The target is an xre-family transcriptional regulator from Fructobacillus tropaeoli, possibly just one domain of it: MVQLCERLGLTLDDVFPVSRTHSVNQNEQYLKRLQHVLFHQDGQLSATLLAEADLNQFSHDEQNDYWLLSYFHLVILKRDFAQAHAIQKKLANRQLGGIQAAFFQATTMFYYHLNEDEHRANSIFSKLSQQQNQTDFSQQVGLQMGIFYLLAEFQLQNQNFSVAAQMAADGIDVAKINSTTLFLENFYWQLAQVGEQYHYQQIIMNELIESARIIAKIHNNQLILLSIRNYQSSKAEVSNGQSKRNAKEDYNISFSGN
The binder is an 88-residue minibinder, which starts as: SEEEEKEKKEFQKKARKEFKKFKKALKDLEKIVESGGGDKDEEFEEKVEKELFKIFADHYDKKKKIFKEFLKKLGDDDPELFFFFLLI

Structure prediction before any mutation:
Amino acid sequence: MVQLCERLGLTLDDVFPVSRTHSVNQNEQYLKRLQHVLFHQDGQLSATLLAEADLNQFSHDEQNDYWLLSYFHLVILKRDFAQAHAIQKKLANRQLGGIQAAFFQATTMFYYHLNEDEHRANSIFSKLSQQQNQTDFSQQVGLQMGIFYLLAEFQLQNQNFSVAAQMAADGIDVAKINSTTLFLENFYWQLAQVGEQYHYQQIIMNELIESARIIAKIHNNQLILLSIRNYQSSKAEVSNGQSKRNAKEDYNISFSGN
Amino acid sequence: SEEEEKEKKEFQKKARKEFKKFKKALKDLEKIVESGGGDKDEEFEEKVEKELFKIFADHYDKKKKIFKEFLKKLGDDDPELFFFFLLI
């Protein structure tokens, strides 16, 4: 039995779980890693990790976390709205905790935004903005950071730049309070994009962009790195007297990748 | 007034100096991450995240302190000045 497990790359715990406490710790580490990879916007590794899950070993609450992360992946990274809708229906029938329900609503807000249903997207945004409370966030810091990212990104893509900047700044404050670096490169990049629209001093803009780029390299956030590269290429073309039409198209692609 | 413009320029100098320190600390960490080779296990990733948070938290605290000193001198609580500070 042990030799067969070794040949298949399995441990005895994979075949014969010895305790519930052991299974819970492994599930928590898996979900923590999945969230880390997903929120650093590695779509390919996220898809691989999602496919490796054994849901039969998850508690009800662990299954909720898995389905929420799968939903975020499908809406934000993969843009597979048919599969996202199937997960959306599954989650609608589940009992979600307070922060889980808010993260579900924020992801659904963005789902409607990407499907051009701005009325439903704005309705969800308004409800989320009214439901702000200061309790229960400390146990699900990653989901809380994801909510701030989605709210800021939604407002930014709707060209509500002042609101988007405030929400990105709030996300940075929450990251500081909760001792996390999740979405920092995204918030800095959002602030840079707002400053670009306000035509602020180029030296300040370059500092925000460079900080976002370096943090994105540390996190291996390829979507932010691509977004910044496209922006910088577009600026080089303008400075060299090249066409400006392609700059807007590249810029929009970078937004959709976030 | 000329006094207000001097205070704004001094604030901008302090903010840029702090931002340069933040950027240098980030670049030093980036080099460590790049030189760590291909074998980046979970322990290495956790050390990197802790160091990144330390760099960020120090910058956050210093930036807030510089901004509070600026507000004391000008006596203004304008939300647009807070937004302006976040962009620099």
């Amino acid at each position: 039995m042990v030799q067969l497990c070794e040949r298949l790359g399995l441990t005895l715990d994979d075949v014969f779980p010895v305790s519930r406490t052991h299974s819970v710790n492994q599930n928590e580490q898996y979900l923590k890693r999945l969230q880390h990879v997903l929120f650093h916007q590695d779509g390919q590794l996220s898809a691989t990790l999602l496919a490796e899950a054994d849901l039969n070993q998850f508690s009800h609450d662990e299954q909720n976390d898995y389905w929420l992360l799968s939903y975020f992946h499908l809406v934000i990274l993969k843009r597979d709205f048919a599969q996202a809708h199937a997960i959306q229906k599954k989650l609608a029938n589940r009992q979600l905790g307070g922060i889980q329900a808010a993260f579900f609503q924020a992801t659904t807000m963005f789902y409607y935004h990407l499907n051009e249903d701005e009325h439903r997207a704005n309705s969800i945004f308004s409800k989320l903005s009214q439901q702000q409370n200061q309790t229960d966030f400390s146990q699900q810091v990653g989901l809380q950071m994801g909510i701030f990212y989605l709210l800021a990104e939604f407002q930014l893509q709707n060209q509500n730049f002042s609101v988007a900047a405030q929400m990105a700044a709030d996300g940075i404050d929450v990251a500081k309070i909760n001792s996390t670096t999740l979405f920092l490169e995204n918030f800095y990049w959002q602030l840079a994009q707002v400053g670009e629209q306000y035509h602020y001093q180029q030296i300040i803009m370059n500092e925000l962009i460079e900080s976002a780029r370096i943090i994105a390299k540390i996190h291996n956030n390829q979507l932010i790195l691509l977004s910044i590269r496209n922006y910088q290429s577009s600026k080089a073309e303008v400075s060299n007297g090249q066409s400006k039409r392609n700059a807007k198209e590249d810029y929009n692609i970078s937004f959709s990748g976030n | 007034s000329e006094e207000e413009e001097k205070e704004k320029k001094e604030f901008q100098k302090k903010a840029r100096k702090e931002f340069k320190k933040f950027k240098k600390a980030l670049k030093d960490l980036e080099k460590i991450v790049e030189s760590g080779g291909g074998d980046k296990d979970e322990e290495f990733e956790e050390k990197v995240e802790k160091e990144l948070f330390k760099i960020f938290a120090d910058h956050y605290d210093k930036k807030k302190k510089i901004f509070k000193e600026f507000l004391k001198k000008l006596g203004d609580d304008d939300p647009e000045l807070f937004f302006f500070f976040l962009l620099i």

Regulators of this family typically bind DNA. The site studied here is mostly helical and mixes greasy residues (I172, L184, L191, I204, I214, I215, I218) with charged ones (D173, K176, E207, E210, K217), plus a loop at S179, T180 and T181. Three binder helices cover it. Helix 1 brings F19, L26 and E30, helix 2 brings L52, F53, F56 and Y60, and helix 3 adds F83, L86 and L87.

Every structure here, and every gain, loss or tie, is a computed estimate, not a laboratory measurement. Each trial changes the running best, and only an improvement replaces it.

### Trial 1: F56M and L86M

Q: On the binder, F56 in helix 2 sits against the target's I172, A175, K176 and L184, while L86 in helix 3 rests on A169. Does the F56M, L86M variant hold on to the target more tightly?

A: Seemingly not; its predicted grip loosens by a large margin, and the running best stays. M56 now meets L184, Y188 and I215, M86 has no lasting contact with the target, and nearby F53 loses T180 and T181. One likely factor is the loss of a flat aromatic ring at 56, though the two mutations came together.

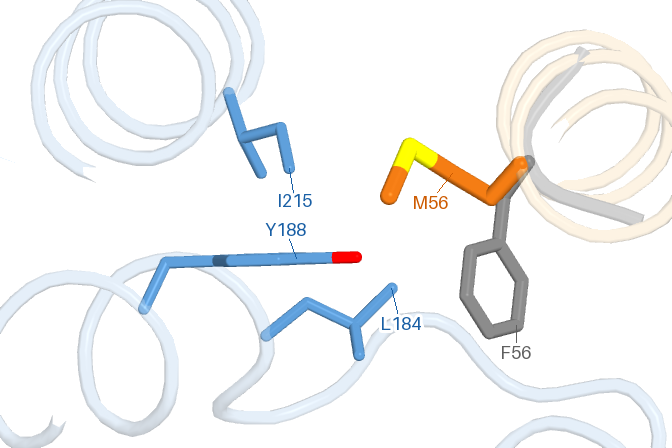
Trial 1, F56M: old side chain in gray, new one in orange and target residues L184, Y188 and I215 in blue, with the old binder laid onto the new pose. Dashes in these pictures mark polar contacts in a single prediction; the text follows the consensus of the predictions, so the two can differ.

### Trial 2: K20Q and L87F

Q: K20 in helix 1 has no lasting contact with the target. L87 in helix 3 touches L191, I204 and L208. Would K20Q with L87F be considered an affinity-maturing change?

A: Yes, it is predicted to mature affinity, and this variant becomes the running best. Q20 still touches nothing steadily, while F87 lies against L191 and Y200. The larger aromatic side chain probably suits this greasy, partly aromatic patch, although K20Q was not tested apart from it.

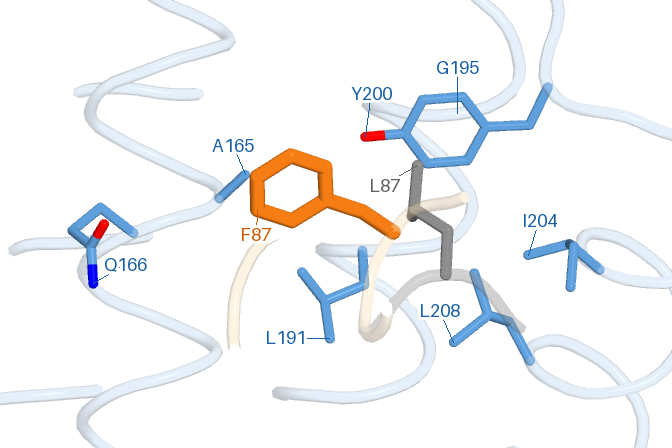
Trial 2, L87F, among target residues A165, Q166, L191, G195, Y200, I204 and L208.

### Trial 3: R16L and Y60H

Q: R16 in helix 1 touches I203 and forms a salt bridge with the target's E207. Y60 in helix 2 lies against I172, D173 and K176 and hydrogen-bonds to D173. What's the effect of R16L and Y60H on binding to the target?

A: Neutral, by prediction, so the running best stays. L16 gives up the salt bridge but rests on I203 and I204. H60 loses I172 yet keeps both the hydrogen bond to D173 and its contact with K176. Histidine is also a polar ring, which may be why it can stand in for tyrosine.

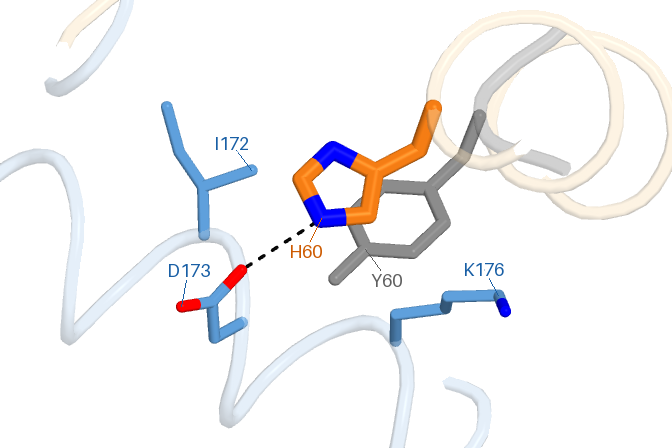
Trial 3, Y60H, beside target residues I172, D173 and K176.

### Trial 4: A57S and F83M

Q: A57 in helix 2 sits on the target's K176, and F83 in helix 3 has no lasting contact in the running best. We would like to know, if possible, whether the A57S, F83M variant should be considered a downgrade from the running best.

A: No, essentially a lateral move in predicted affinity, and the running best stays. S57 hydrogen-bonds to K176, and M83 only grazes Y200. Serine is nearly as small as alanine, so it likely fits the same space.

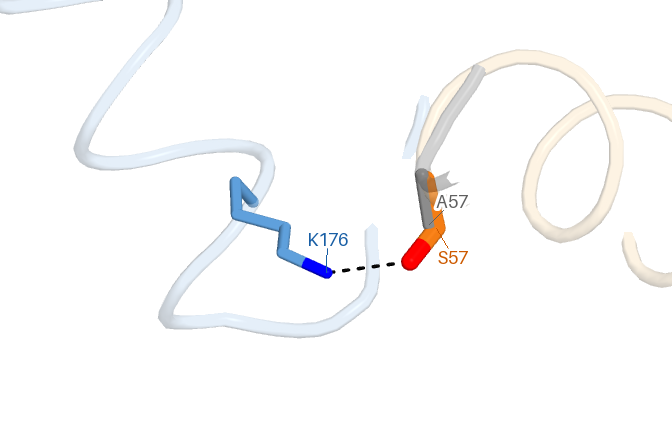
Trial 4, A57S, next to target residue K176.

### Trial 5: F19Y, L26Y, F53S and Y60E

Q: F19 touches the target's E207, L26 rests on I214 and I215, F53 covers K176, S179, T180 and T181, and Y60 meets I172, D173 and K176 with a hydrogen bond to D173. Does the variant with F19Y, L26Y, F53S and Y60E hold on more tightly?

A: Seemingly not; the predicted grip is far looser, and the running best stays. The pose shifts. Y19 touches E207 and E210, Y26 keeps only I214, and S53 merely brushes the loop. E60 contacts I172 and hydrogen-bonds to Y188, but loses D173 and K176. Much greasy and aromatic surface is lost, a probable cause, but four mutations at once leave no single culprit.

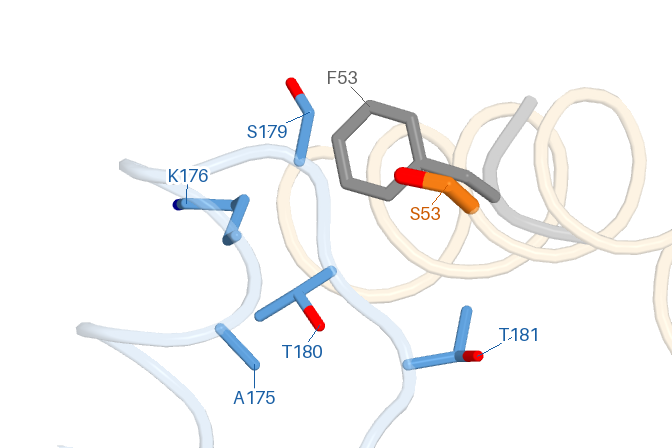
Trial 5, F53S, near target residues A175, K176, S179, T180 and T181.

### Trial 6: L29R and L52Y

Q: L29 in helix 1 rests on the target's I218, and L52 in helix 2 sits among T181, I215, I218 and H219. Would L29R with L52Y be considered an affinity-maturing change?

A: No, it is predicted to erode affinity severely, and the running best stays. The model gives no trustworthy placement for this variant, so its new contacts can't be read. A charged arginine in place of leucine beside I218 is a plausible problem, as is the bulkier tyrosine, but the pair can't be separated.

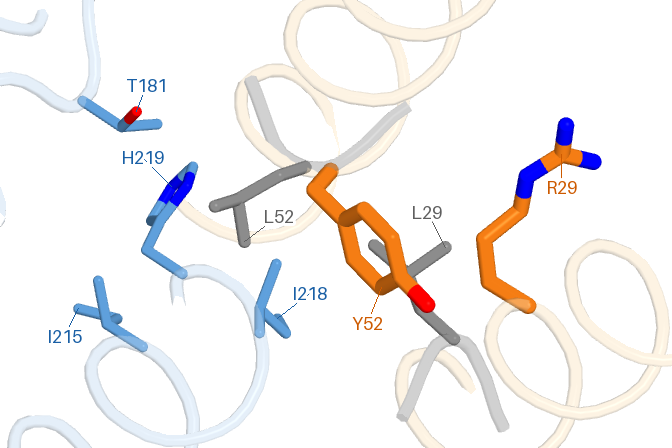
Trial 6, L52Y and L29R, with target residues T181, I215, I218 and H219.

### Trial 7: K8Y and F53L

Q: K8 in helix 1 has no lasting contact with the target, and F53 spans K176, S179, T180 and T181. What's the effect of K8Y and F53L on binding?

A: Neutral, by prediction; the running best stays. Y8 just grazes the target's Q201. L53 lets go of K176 but still covers S179, T180 and T181. Leucine is greasy and fairly large, which probably preserves most of what phenylalanine does here.

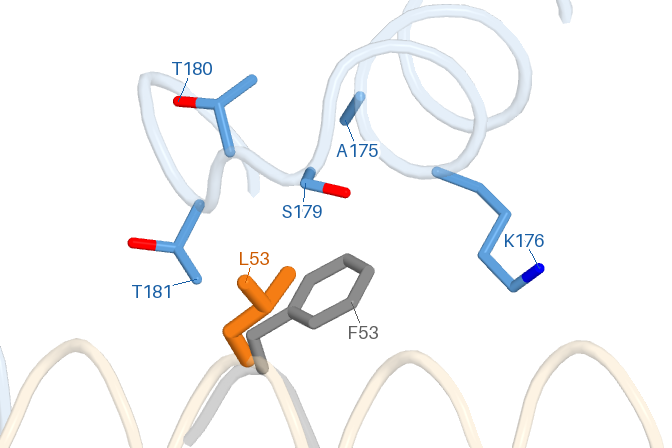
Trial 7, F53L, with target residues A175, K176, S179, T180 and T181.

### Trial 8: L26R and Y60R

Q: L26 rests on the target's I214 and I215, and Y60 touches I172, D173 and K176 while hydrogen-bonding to D173. We would like to know, if possible, whether the L26R, Y60R variant should be considered a downgrade from the running best.

A: Yes, a steep downgrade in predicted affinity, and the running best stays. R26 finds a salt bridge with E207, a hydrogen bond to S211 and contacts with E210 and I214, but loses I215. R60 only skims D173, K176 and I177, and the pose shifts. The new polar links apparently don't repay the lost leucine and tyrosine contacts, though the share of each mutation is unknown.

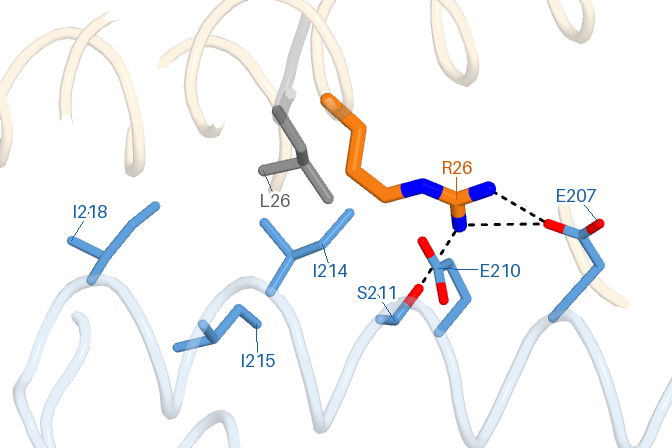
Trial 8, L26R, among target residues E207, E210, S211, I214, I215 and I218.

### Trial 9: E30P and A57F

Q: E30 in helix 1 touches the target's K217 and forms a salt bridge with it, while small A57 sits on K176. Does the E30P, A57F variant hold on to the target more tightly?

A: Seemingly not; its predicted grip loosens greatly, and the running best stays. P30 has no lasting contact. F57 takes up I172, A175, K176 and L184, F56 gains contacts with Y188 and I215, and the pose shifts. Proline fits poorly inside a helix, so it may disturb helix 1, but the bulky F57 could be equally to blame.

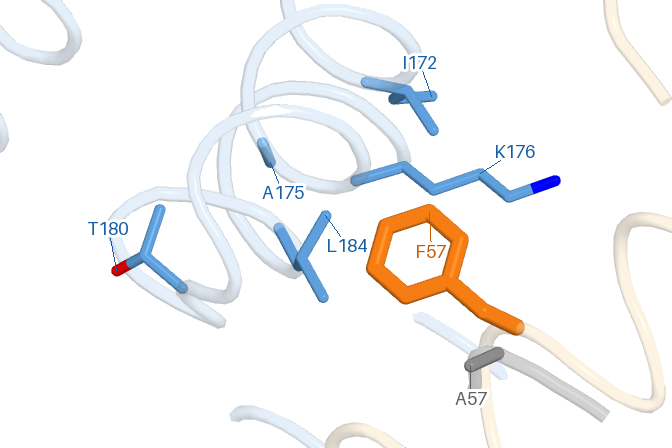
Trial 9, A57F, among target residues I172, A175, K176, T180 and L184.

### Trial 10: F56Y and L86R

Q: F56 lies against I172, A175, K176 and L184, and L86 only skims A169, L191 and L208. Would F56Y with L86R be considered an affinity-maturing change?

A: No, predicted affinity stays flat, and the running best stays. The pose shifts, yet Y56 still touches I172, K176 and L184, and its side chain hydrogen-bonds to the backbone of I172. R86 makes only slight contact with A169 and D173. Tyrosine keeps the aromatic ring, which likely helps it stand in for phenylalanine.

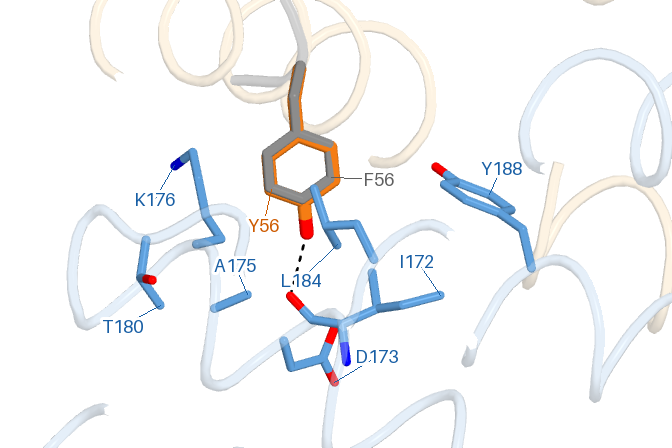
Trial 10, F56Y, with target residues I172, D173, A175, K176, T180, L184 and Y188.

### Trial 11: L26K, K27E, E45K and F53E

Q: L26 rests on I214 and I215, K27 touches I214, E45 in helix 2 forms a salt bridge with the target's R33, and F53 covers K176, S179, T180 and T181. What's the effect of L26K, K27E, E45K and F53E on binding?

A: Negative, and strongly so by prediction; the running best stays. No reliable pose emerges, so the new contacts remain unknown. Two greasy side chains become charged, and K45 would put a positive charge where E45 had paired with R33. Either could hurt, and the trial can't say which does.

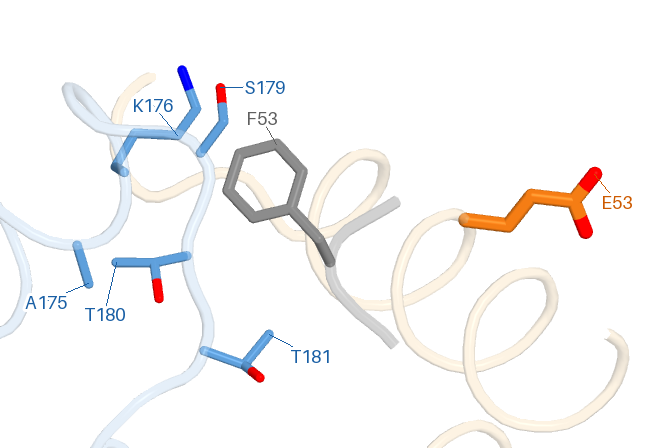
Trial 11, F53E, laid onto the earlier design's pose, with target residues A175, K176, S179, T180 and T181.

### Trial 12: E49K and F53I

Q: E49 in helix 2 hydrogen-bonds to the target's T181 and H219, and F53 covers K176, S179, T180 and T181. We would like to know, if possible, whether the E49K, F53I variant should be considered a downgrade from the running best.

A: No, essentially a lateral move in predicted affinity, so the running best stays. K49 loses both hydrogen bonds and lies near the target's K32, a like charge. I53 keeps S179 and T180, while E30 gains I214 and F56 gains T181. Those extra contacts may offset the losses.

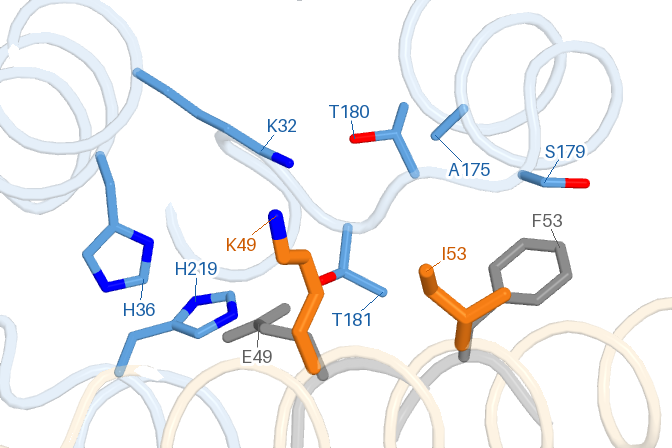
Trial 12, F53I and E49K, with target residues K32, H36, A175, S179, T180, T181 and H219.

### Trial 13: K23V, E34D, F53Y and L86M

Q: K23 and E34 in helix 1 form salt bridges with the target's E210 and K217, F53 covers K176, S179, T180 and T181, and L86 skims A169, L191 and L208. Does the variant with K23V, E34D, F53Y and L86M hold on more tightly?

A: Seemingly yes, by prediction, and it becomes the running best. V23 only brushes E207 and S211, and D34 keeps the salt bridge with K217. Y53 stays on S179, T180 and T181 and adds a hydrogen bond to S179, while M86 settles on A165 and L191. A ring with a polar group seems well matched to this polar loop, but the gain belongs to the set of four.

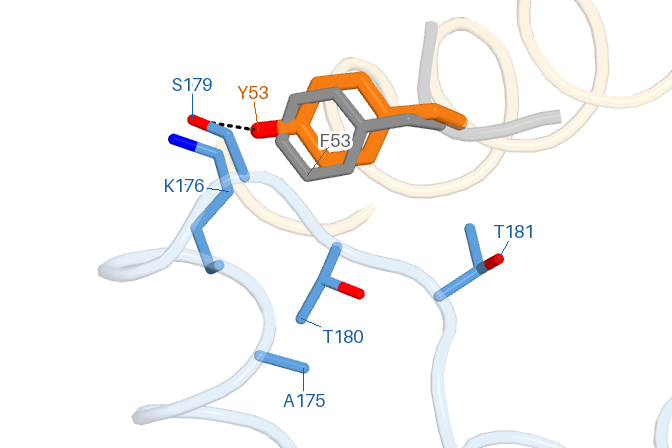
Trial 13, F53Y, with target residues A175, K176, S179, T180 and T181.

### Trial 14: D28K and A57S

Q: D28 in helix 1 has no lasting contact with the target, and A57 sits on K176. Would D28K with A57S be considered an affinity-maturing change?

A: No, predicted affinity stays flat, and the running best stays. K28 still touches nothing steadily, and S57 hydrogen-bonds to K176. Neither mutation disturbs much: one residue is away from the contacts, and the other remains small.

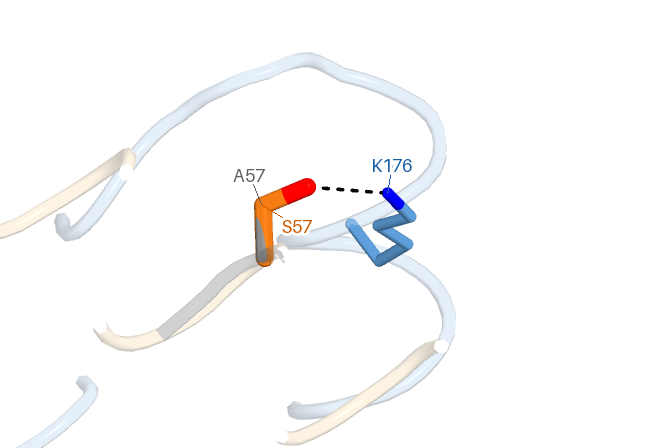
Trial 14, A57S, next to target residue K176.

### Trial 15: F83M and I88V

Q: F83 in helix 3 rests on the target's Y198 and Y200, and I88, at the end of the chain, grazes I204. What's the effect of F83M and I88V on binding?

A: Neutral, by prediction; the running best stays. M83 keeps both tyrosines, and V88 sits more firmly on I204, while K64 loses its salt bridge with D173. Both replacements are still greasy, which probably explains why so little changes.

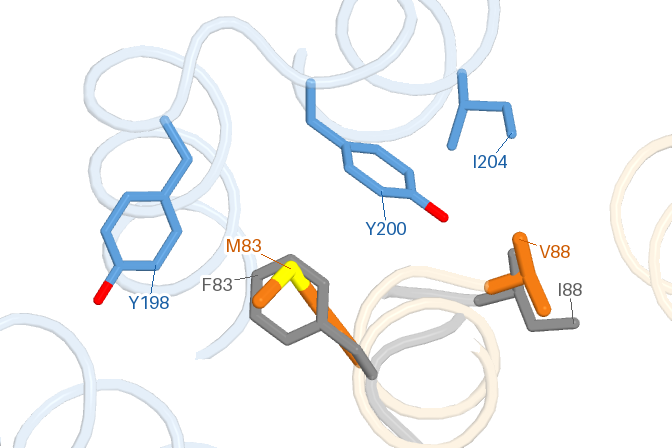
Trial 15, F83M and I88V, with target residues Y198, Y200 and I204.

### Trial 16: R16K, Q20Y, Y60H and M86I

Q: R16 touches I204 and pairs with E207, Q20 skims E207, Y60 meets I172, D173 and K176 with a hydrogen bond to D173, and M86 rests on A165 and L191. We would like to know, if possible, whether the variant with R16K, Q20Y, Y60H and M86I should be considered a downgrade from the running best.

A: No, essentially a lateral move in predicted affinity, and the running best stays. K16 swaps its salt bridge for a hydrogen bond to Q201, while the binder's K27 now pairs with E207. Y20 reaches I203 and E207, H60 keeps D173 and K176, and I86 moves to A169. Gains and losses appear to balance.

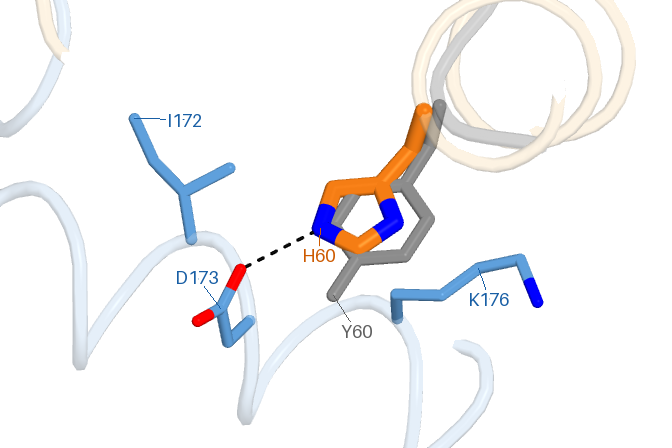
Trial 16, Y60H, beside target residues I172, D173 and K176.

### Trial 17: F19Y, L26P, A57T and F87I

Q: F19 touches E207 and L208, L26 rests on S211, I214 and I215, A57 sits on K176, and F87 is surrounded by L191, G195, Y200, M205 and L208. Does the variant with F19Y, L26P, A57T and F87I hold on more tightly?

A: Seemingly not; its predicted grip loosens greatly, and the running best stays. The pose shifts. Y19 keeps only E207, P26 grazes I214, T57 touches K176 and L184, and I87 retains Y200 alone. Proline within helix 1 and the smaller, non-aromatic I87 are both plausible causes, but the trial can't rank them.

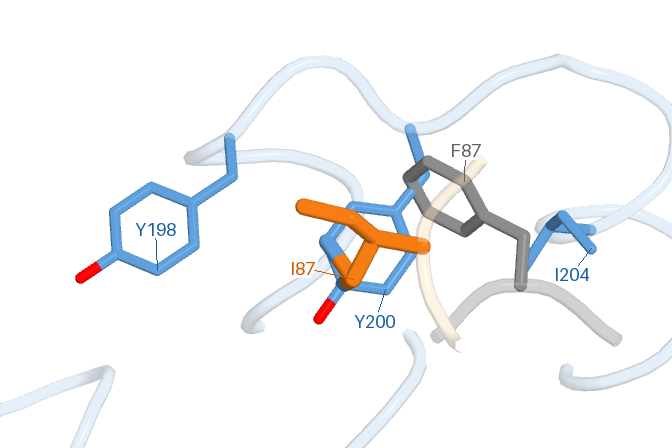
Trial 17, F87I, with target residues Y198, Y200 and I204 and the old binder laid onto the new pose.

### The final design

The overall best is the variant from trial 13, predicted to bind better than the start. It carries K20Q, K23V, E34D, F53Y, L86M and L87F: SEEEEKEKKEFQKKARKEFQKFVKALKDLEKIVDSGGGDKDEEFEEKVEKELYKIFADHYDKKKKIFKEFLKKLGDDDPELFFFFMFI

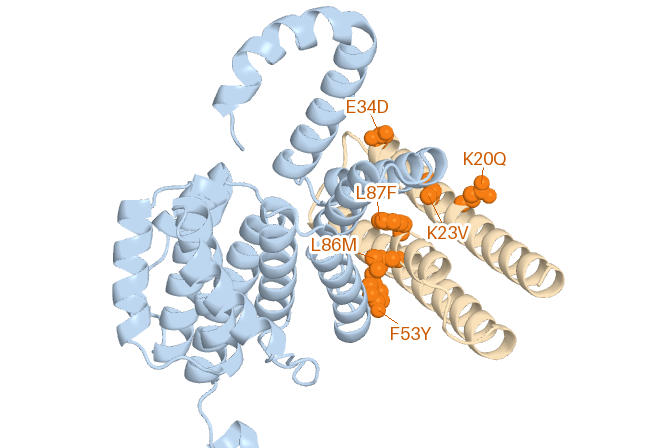
The whole final complex, with the target in pale blue, the binder in pale orange and the side chains that differ from the start as orange spheres.

### What this target wants from a binder

The predictions favor a greasy, partly aromatic core with polar contacts around it. Position 56 wants an aromatic ring against I172, K176 and L184: phenylalanine and tyrosine both serve, while methionine appears only in a much weaker pair. Position 53, over the S179 to T181 loop, accepts leucine or isoleucine, and tyrosine is part of the best set. Serine and glutamate there appear only in failing groups.

Position 26 is best left as leucine against I214 and I215. Tyrosine, arginine, lysine and proline all coincide with large predicted losses, though never alone. Leucines 29 and 52 also look worth keeping, on the evidence of one joint trial. At position 87, phenylalanine suits the patch around L191 and Y200.

Position 60 favors a polar ring, tyrosine or histidine, that can hydrogen-bond to D173. Position 57 should stay small: alanine or serine. An acid at 34 pairs with K217, as does E30.

Elsewhere there is more freedom. Position 16 tolerates leucine or lysine, 83 tolerates methionine, and 86 accepts several side chains. What to avoid, with the doubt that shared trials leave, is charge in the greasy core, proline inside helix 1, and bulk at position 57.